# Mutations in a minibinder against a NIPSNAP domain-containing protein

Target, a NIPSNAP domain-containing protein: MIYELRIYTTIPGRMPNLLSRFENHTLKIWEKHGIKQVGFWNTLVGPDANDLTYMLAWESLADREKKWNAFFSDPEWVEARANSEKDGPINAKVSSSFLTPTKFSAIQ

Starting minibinder, 82 residues: GSIGREDLKSEEDLRGLLSWIKDEAEERAMFGEPPLTEDDVYDIFVRQVGLPESFDFRERFPDDSPFFDEMFSEDFSRRYHH

Predicted complex (target, then binder):
Amino acid sequence: MIYELRIYTTIPGRMPNLLSRFENHTLKIWEKHGIKQVGFWNTLVGPDANDLTYMLAWESLADREKKWNAFFSDPEWVEARANSEKDGPINAKVSSSFLTPTKFSAIQ
Amino acid sequence: GSIGREDLKSEEDLRGLLSWIKDEAEERAMFGEPPLTEDDVYDIFVRQVGLPESFDFRERFPDDSPFFDEMFSEDFSRRYHH
């Protein structure tokens, strides 16, 4: 498995909008496309209180390309994103990196 | 168990990595972050993935040359700030 660590930094005050979009739309659309989430974390204590940290699992980079592109072009997603941002953008920054587990990781 | 960097050298995985690079470039433009440079992309393929120093991503992905030209231009960020 290859893992993708993603961090969304919201515009202050927009975290509820981000979480609502994930809970009500994004996760269901990901299930349709076979995109597997590992987990989602708010920052409890740290330098970036407006961050949502989450991790996805991919079989490969080719698997990511296929599934992510299908998700991102899905009309259901396009509509959900547009509706959620009609009063302005939700995020101020997005970061992404790919990770592989070490031999001793509980998640492989 | 885990996929090593050598496993990221297949045609399909390199294409997937390029897809992620395109996403990253667009996200940086959207959020006003410093743009990816040619050196950044070279570093990803050669230093991080471990392809030979002779690797040329423009030669390997010739159909993507127009995107690379646009991605490295000062005008790329303007797609998202109109």

The site on the target combined a helix carrying Leu61, Ala62, Arg64 and Glu65 with strands carrying Arg6, Val94, Ser96 and Phe98. It offered both hydrophobic surface and charged side chains. The starting binder lay against it mainly through helix 2, which presented Ser19, Trp20, Asp23, Glu27 and Phe31.

All structures and binding effects described here were computed, and none was tested experimentally. Each variant was built on and compared with the current lead, the best design up to that point.

## Gly16→Trp/Ser19→His/Asp23→Leu

In binder helix 2, Gly16 grazed the target's helix, Ser19 rested against target Glu65, and Asp23 formed a salt bridge with target Arg64. With all three replaced, computed binding went down.

The binder shifted position. Trp16 lay against target Ile2, Ser60, Leu61, Arg64 and Phe98, His19 hydrogen-bonded to Arg64, and Leu23 met Phe98. The added packing probably did not repay the lost salt bridge and the disturbed contacts of binder Leu8 and Trp20, though no single mutation could be blamed.

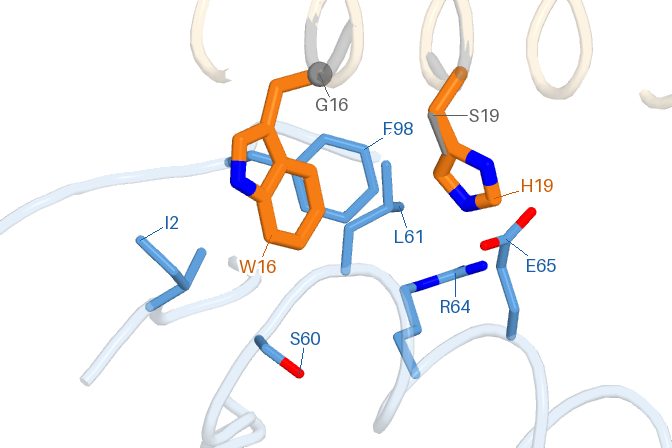
Gly16→Trp and Ser19→His near target Leu61, Arg64, Glu65 and Phe98, with the old binder overlaid on the new pose (old side chains gray, new ones orange, target residues blue). Only one of the repeated predictions is pictured each time, with dashes for its possible hydrogen bonds; the discussion ignores those that don't recur across predictions.

## Asp23→Thr

This variant changed only binder Asp23, the partner of target Arg64. Computed binding fell sharply, and the binder could not be placed reliably. Neutral threonine cannot form a salt bridge, so the charge pair was likely an important anchor.

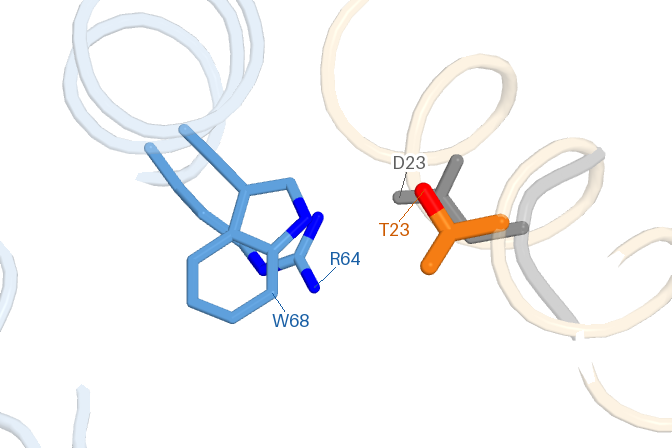
Asp23→Thr beside target Arg64 and Trp68.

## Phe31→Asp in the starting design

Phe31, at the end of binder helix 2, covered target Asn91, Ala92, Lys93 and Val94. Aspartate there lowered computed binding. No dependable pose emerged, but a small charged group was presumably a poor substitute for a broad nonpolar ring.

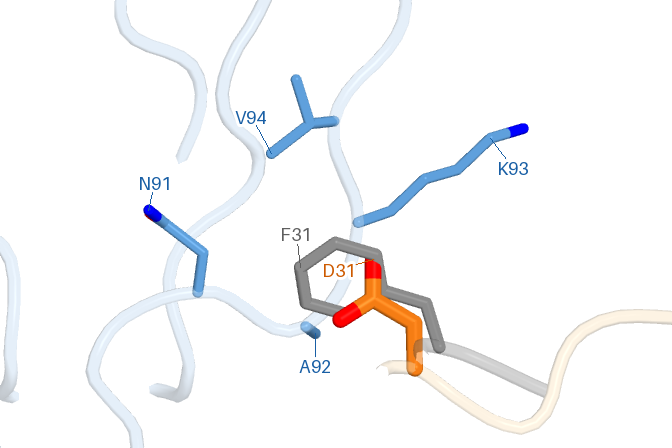
Phe31→Asp with target Asn91, Ala92, Lys93 and Val94.

## Asp13→Asn

Binder Asp13, early in helix 2, only brushed target Ser60, Leu61 and Ala62. Computed binding went up with asparagine, and this variant became the current lead.

Asn13 packed against Leu61 and hydrogen-bonded to the backbone of Leu61 and Ala62. Binder Gly1 and Ile3 also gained hydrogen bonds from their backbones to target Met1 and Thr100, respectively. Backbone groups at the start of a helix often lack partners, and the amide appeared to supply one.

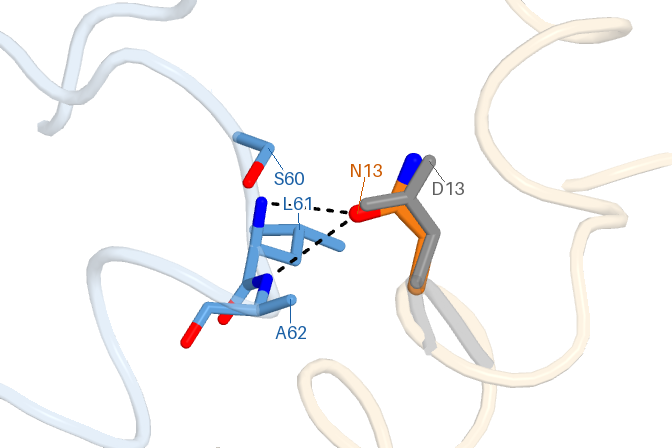
Asp13→Asn next to target Ser60, Leu61 and Ala62.

## Glu12→Asp

The neighboring binder residue, Glu12, made glancing contact with target Ala62. Shortening it to aspartate raised computed binding, and the mutation was carried forward. Asp12 touched Ala62 just as lightly, so the contacts did not explain the gain.

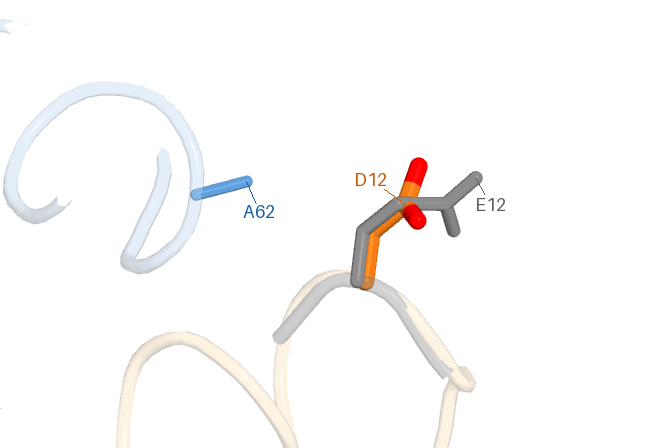
Glu12→Asp near target Ala62.

## Asn13→Ile/Leu17→Val/Trp20→Asn

Binder Asn13 and Leu17 both leaned on target Leu61, with Asn13 also bonding to its backbone. Trp20 lay against target Arg64, Ser96 and Phe98 and hydrogen-bonded to Ser96. The triple mutation sent computed binding far down and left the pose uncertain. Losing the large indole and the hydrogen bonding at position 13 could both have contributed, but their effects were not separated.

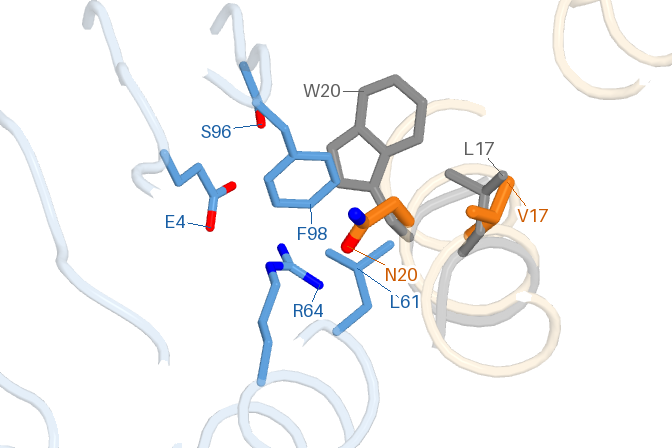
Trp20→Asn and Leu17→Val overlaid on the earlier pose, with target Glu4, Leu61, Arg64, Ser96 and Phe98.

## Ser10→Thr

Ser10 sat in a binder loop and had no lasting contact with the target. Computed binding was essentially unchanged by threonine, so serine stayed. Thr10 also remained off the interface, and a lost contact between binder Ser2 and target Pro101 seemed to matter little.

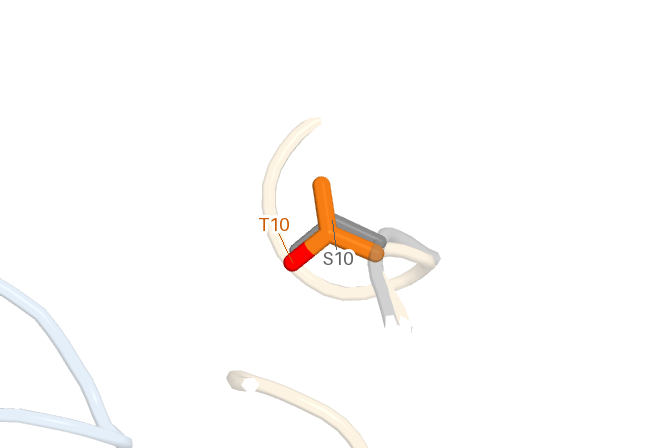
Ser10→Thr, with no target residue close enough to show.

## Phe31→Asp alongside Asp12 and Asn13

Binder Phe31, still covering target Asn91 through Val94, was changed to aspartate in the updated lead. Computed binding again went down.

This time a pose was available: Asp31 touched Ala92 and hydrogen-bonded to the Val94 backbone, while binder Ile3 lost its bond to target Thr100. The new polar contact apparently could not replace the ring's wider packing.

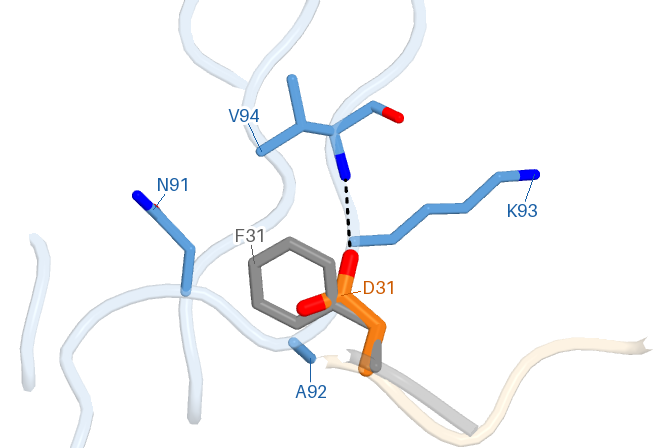
Phe31→Asp beside target Asn91, Ala92, Lys93 and Val94.

## Gly1→Ser/Glu24→Gln/Glu26→Phe

Binder Gly1 shared a backbone hydrogen bond with target Met1, whereas Glu24 and Glu26 in helix 2 had no consistent target partners. Together the mutations increased computed binding, and all three entered the current lead.

Ser1 kept the backbone bond, Gln24 skimmed target Ser96, and Phe26 made no stable contact. Removing two negative charges may have helped, but the contacts gave no clear explanation and singled out no mutation.

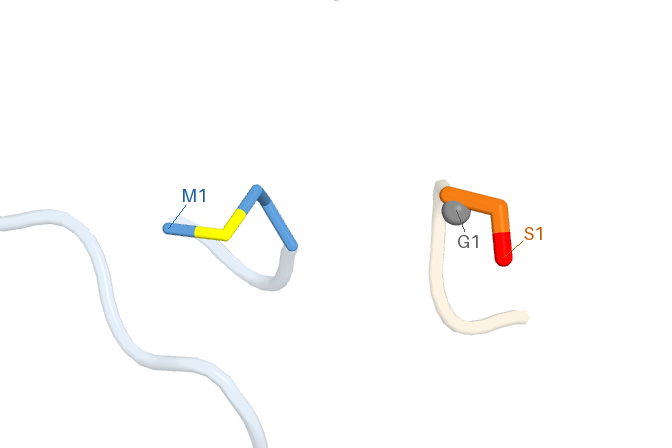
Gly1→Ser with target Met1.

## Asp12→Glu

Binder Asp12, in marginal contact with target Ala62, was returned to glutamate. Computed binding held about level, and Asp12 was retained.

Glu12 packed against Ala62, but binder Ile3 lost contacts with target Met1, Ser60 and Thr100, possibly offsetting that gain. The earlier advantage of aspartate did not recur in this background.

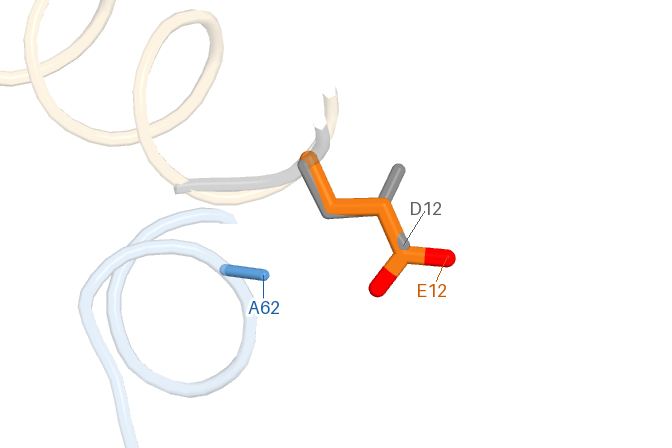
Asp12→Glu beside target Ala62.

## Phe31→Pro

Proline replaced the binder ring that lay across target Asn91 through Val94. The drop in computed binding was large.

Pro31 made no persistent target contact, and binder Ser2 and Ile3 lost contacts too. Proline lacks the backbone NH used in helical hydrogen bonding, so it may have distorted the end of helix 2 as well as removing the packing.

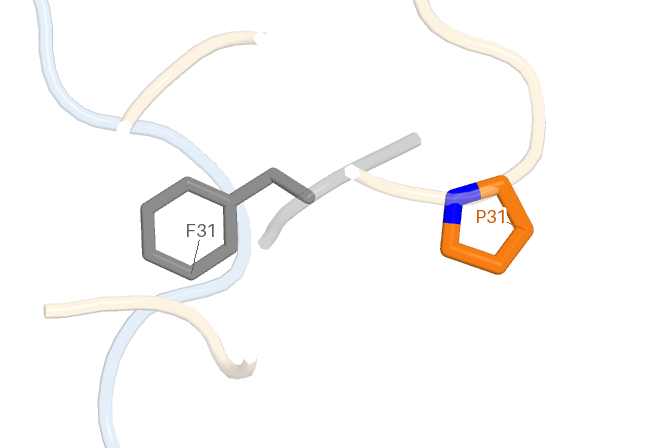
Phe31→Pro with the old binder overlaid on the new pose and no target residue near enough to draw.

## Asn13→Glu

Binder Asn13 rested on target Leu61 and bonded to the backbone of Leu61 and Ala62. With glutamate, computed binding rose, making this variant the current lead.

Glu13 kept those interactions and added packing and a hydrogen bond with target Ser60, although binder Ser2 and Ile3 let go of target Pro101 and Thr100. The longer side chain likely brought its carboxylate into position to cap the target helix, whose amino end favors negative charge.

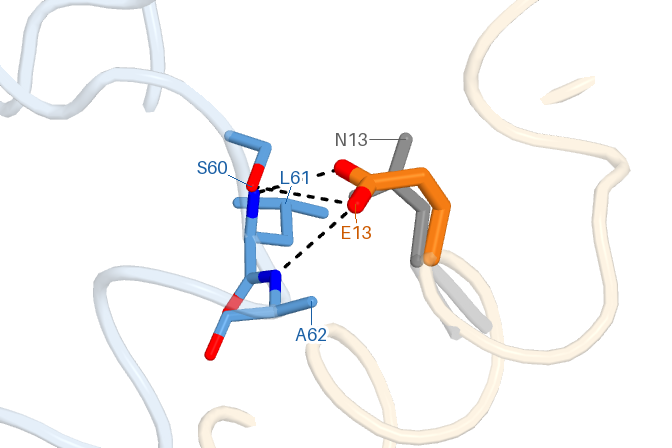
Asn13→Glu with target Ser60, Leu61 and Ala62.

## Glu13→Asp

This mutation kept the charge of binder Glu13 but shortened the side chain that engaged target Ser60, Leu61 and Ala62. Computed binding declined.

Asp13 scarcely reached those residues, and binder Ser1 and Ile3 also lost contacts. Charge alone was evidently insufficient. Since the similarly short asparagine had formed hydrogen bonds here, bonding geometry probably mattered along with length.

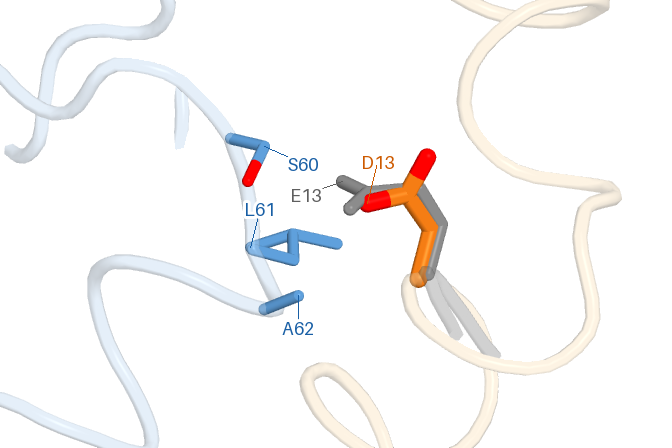
Glu13→Asp near target Ser60, Leu61 and Ala62.

## Glu27→Lys

Glu27 in binder helix 2 formed a salt bridge with target Arg6 and lay against Val94. Reversing its charge drove computed binding steeply down, and no trustworthy pose was found. Lysine probably turned an attraction to Arg6 into repulsion.

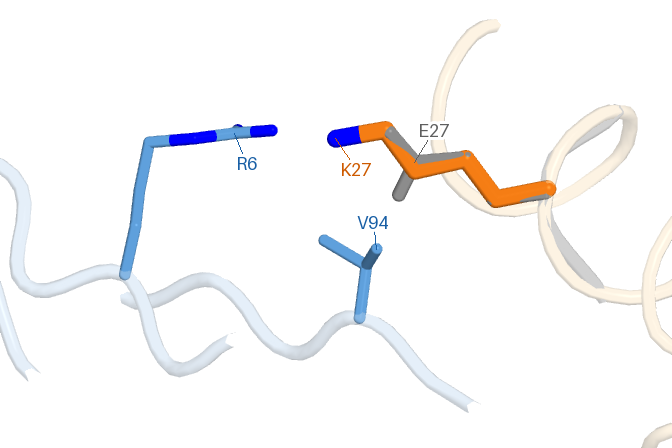
Glu27→Lys overlaid on the earlier pose, with target Arg6 and Val94.

## Ile3→His

Ile3, in the binder's amino-terminal loop, nestled against target Ile2 and Ser60. Computed binding went down with histidine. His3 found no regular partner, and binder Ser1 lost its backbone bond to target Met1. The branched hydrophobic side chain had likely helped hold this tail against the target.

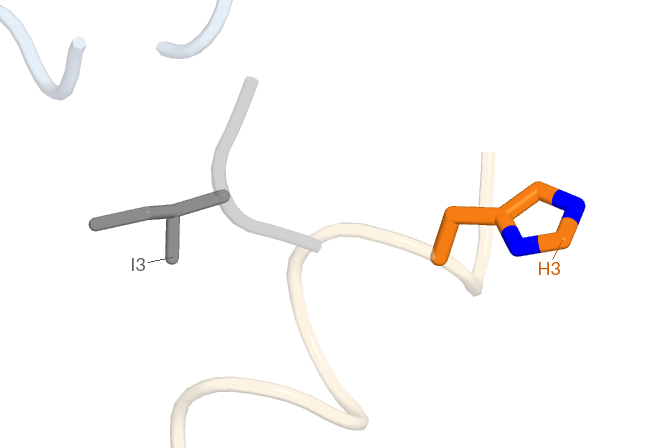
Ile3→His with the old binder overlaid on the new pose and no target residue within drawing range.

## Trp20→Phe

Binder Trp20 contacted target Arg64, Ser96 and Phe98 and hydrogen-bonded to Ser96. Substituting phenylalanine reduced computed binding greatly.

Phe20 touched the same residues but could not make the hydrogen bond, and the bond between binder Ser1 and target Met1 also disappeared. This suggested that the site depended on the indole's NH, its larger surface, or both.

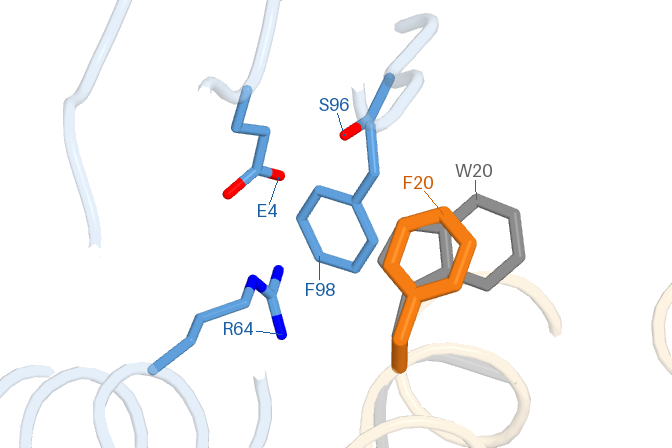
Trp20→Phe among target Glu4, Arg64, Ser96 and Phe98.

## The final design and what the predictions favored

The best design was the Asn13→Glu variant: SSIGREDLKSEDELRGLLSWIKDQAFERAMFGEPPLTEDDVYDIFVRQVGLPESFDFRERFPDDSPFFDEMFSEDFSRRYHH

Relative to the start, it carried Gly1→Ser/Glu12→Asp/Asp13→Glu/Glu24→Gln/Glu26→Phe. Its computed binding was far higher, and its interface was predicted with confidence.

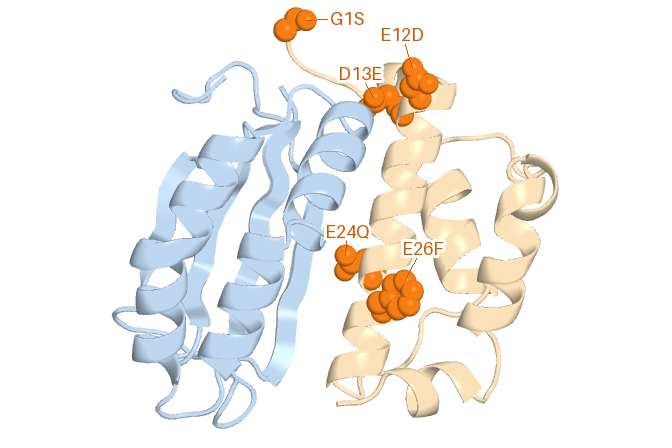
The final complex, with the target pale blue, the binder pale orange and the side chains that differ from the start as orange spheres.

The predictions favored keeping four anchors on binder helix 2. These were tryptophan at 20 for packing and hydrogen bonding at target Ser96, acidic residues at 23 and 27 opposite target Arg64 and Arg6, and phenylalanine at 31 across target Asn91 through Val94. At binder position 13, they favored a side chain able to hydrogen-bond to the start of the target helix, with glutamate ahead of asparagine and aspartate behind both. Hydrophobic Ile3 appeared to secure the binder's tail, while positions 10 and 12 tolerated conservative changes.

The changes to avoid, according to the predictions, were removing or reversing either salt-bridging charge, shrinking Trp20 even to another aromatic residue, placing aspartate or proline at 31, and exchanging Ile3 for histidine.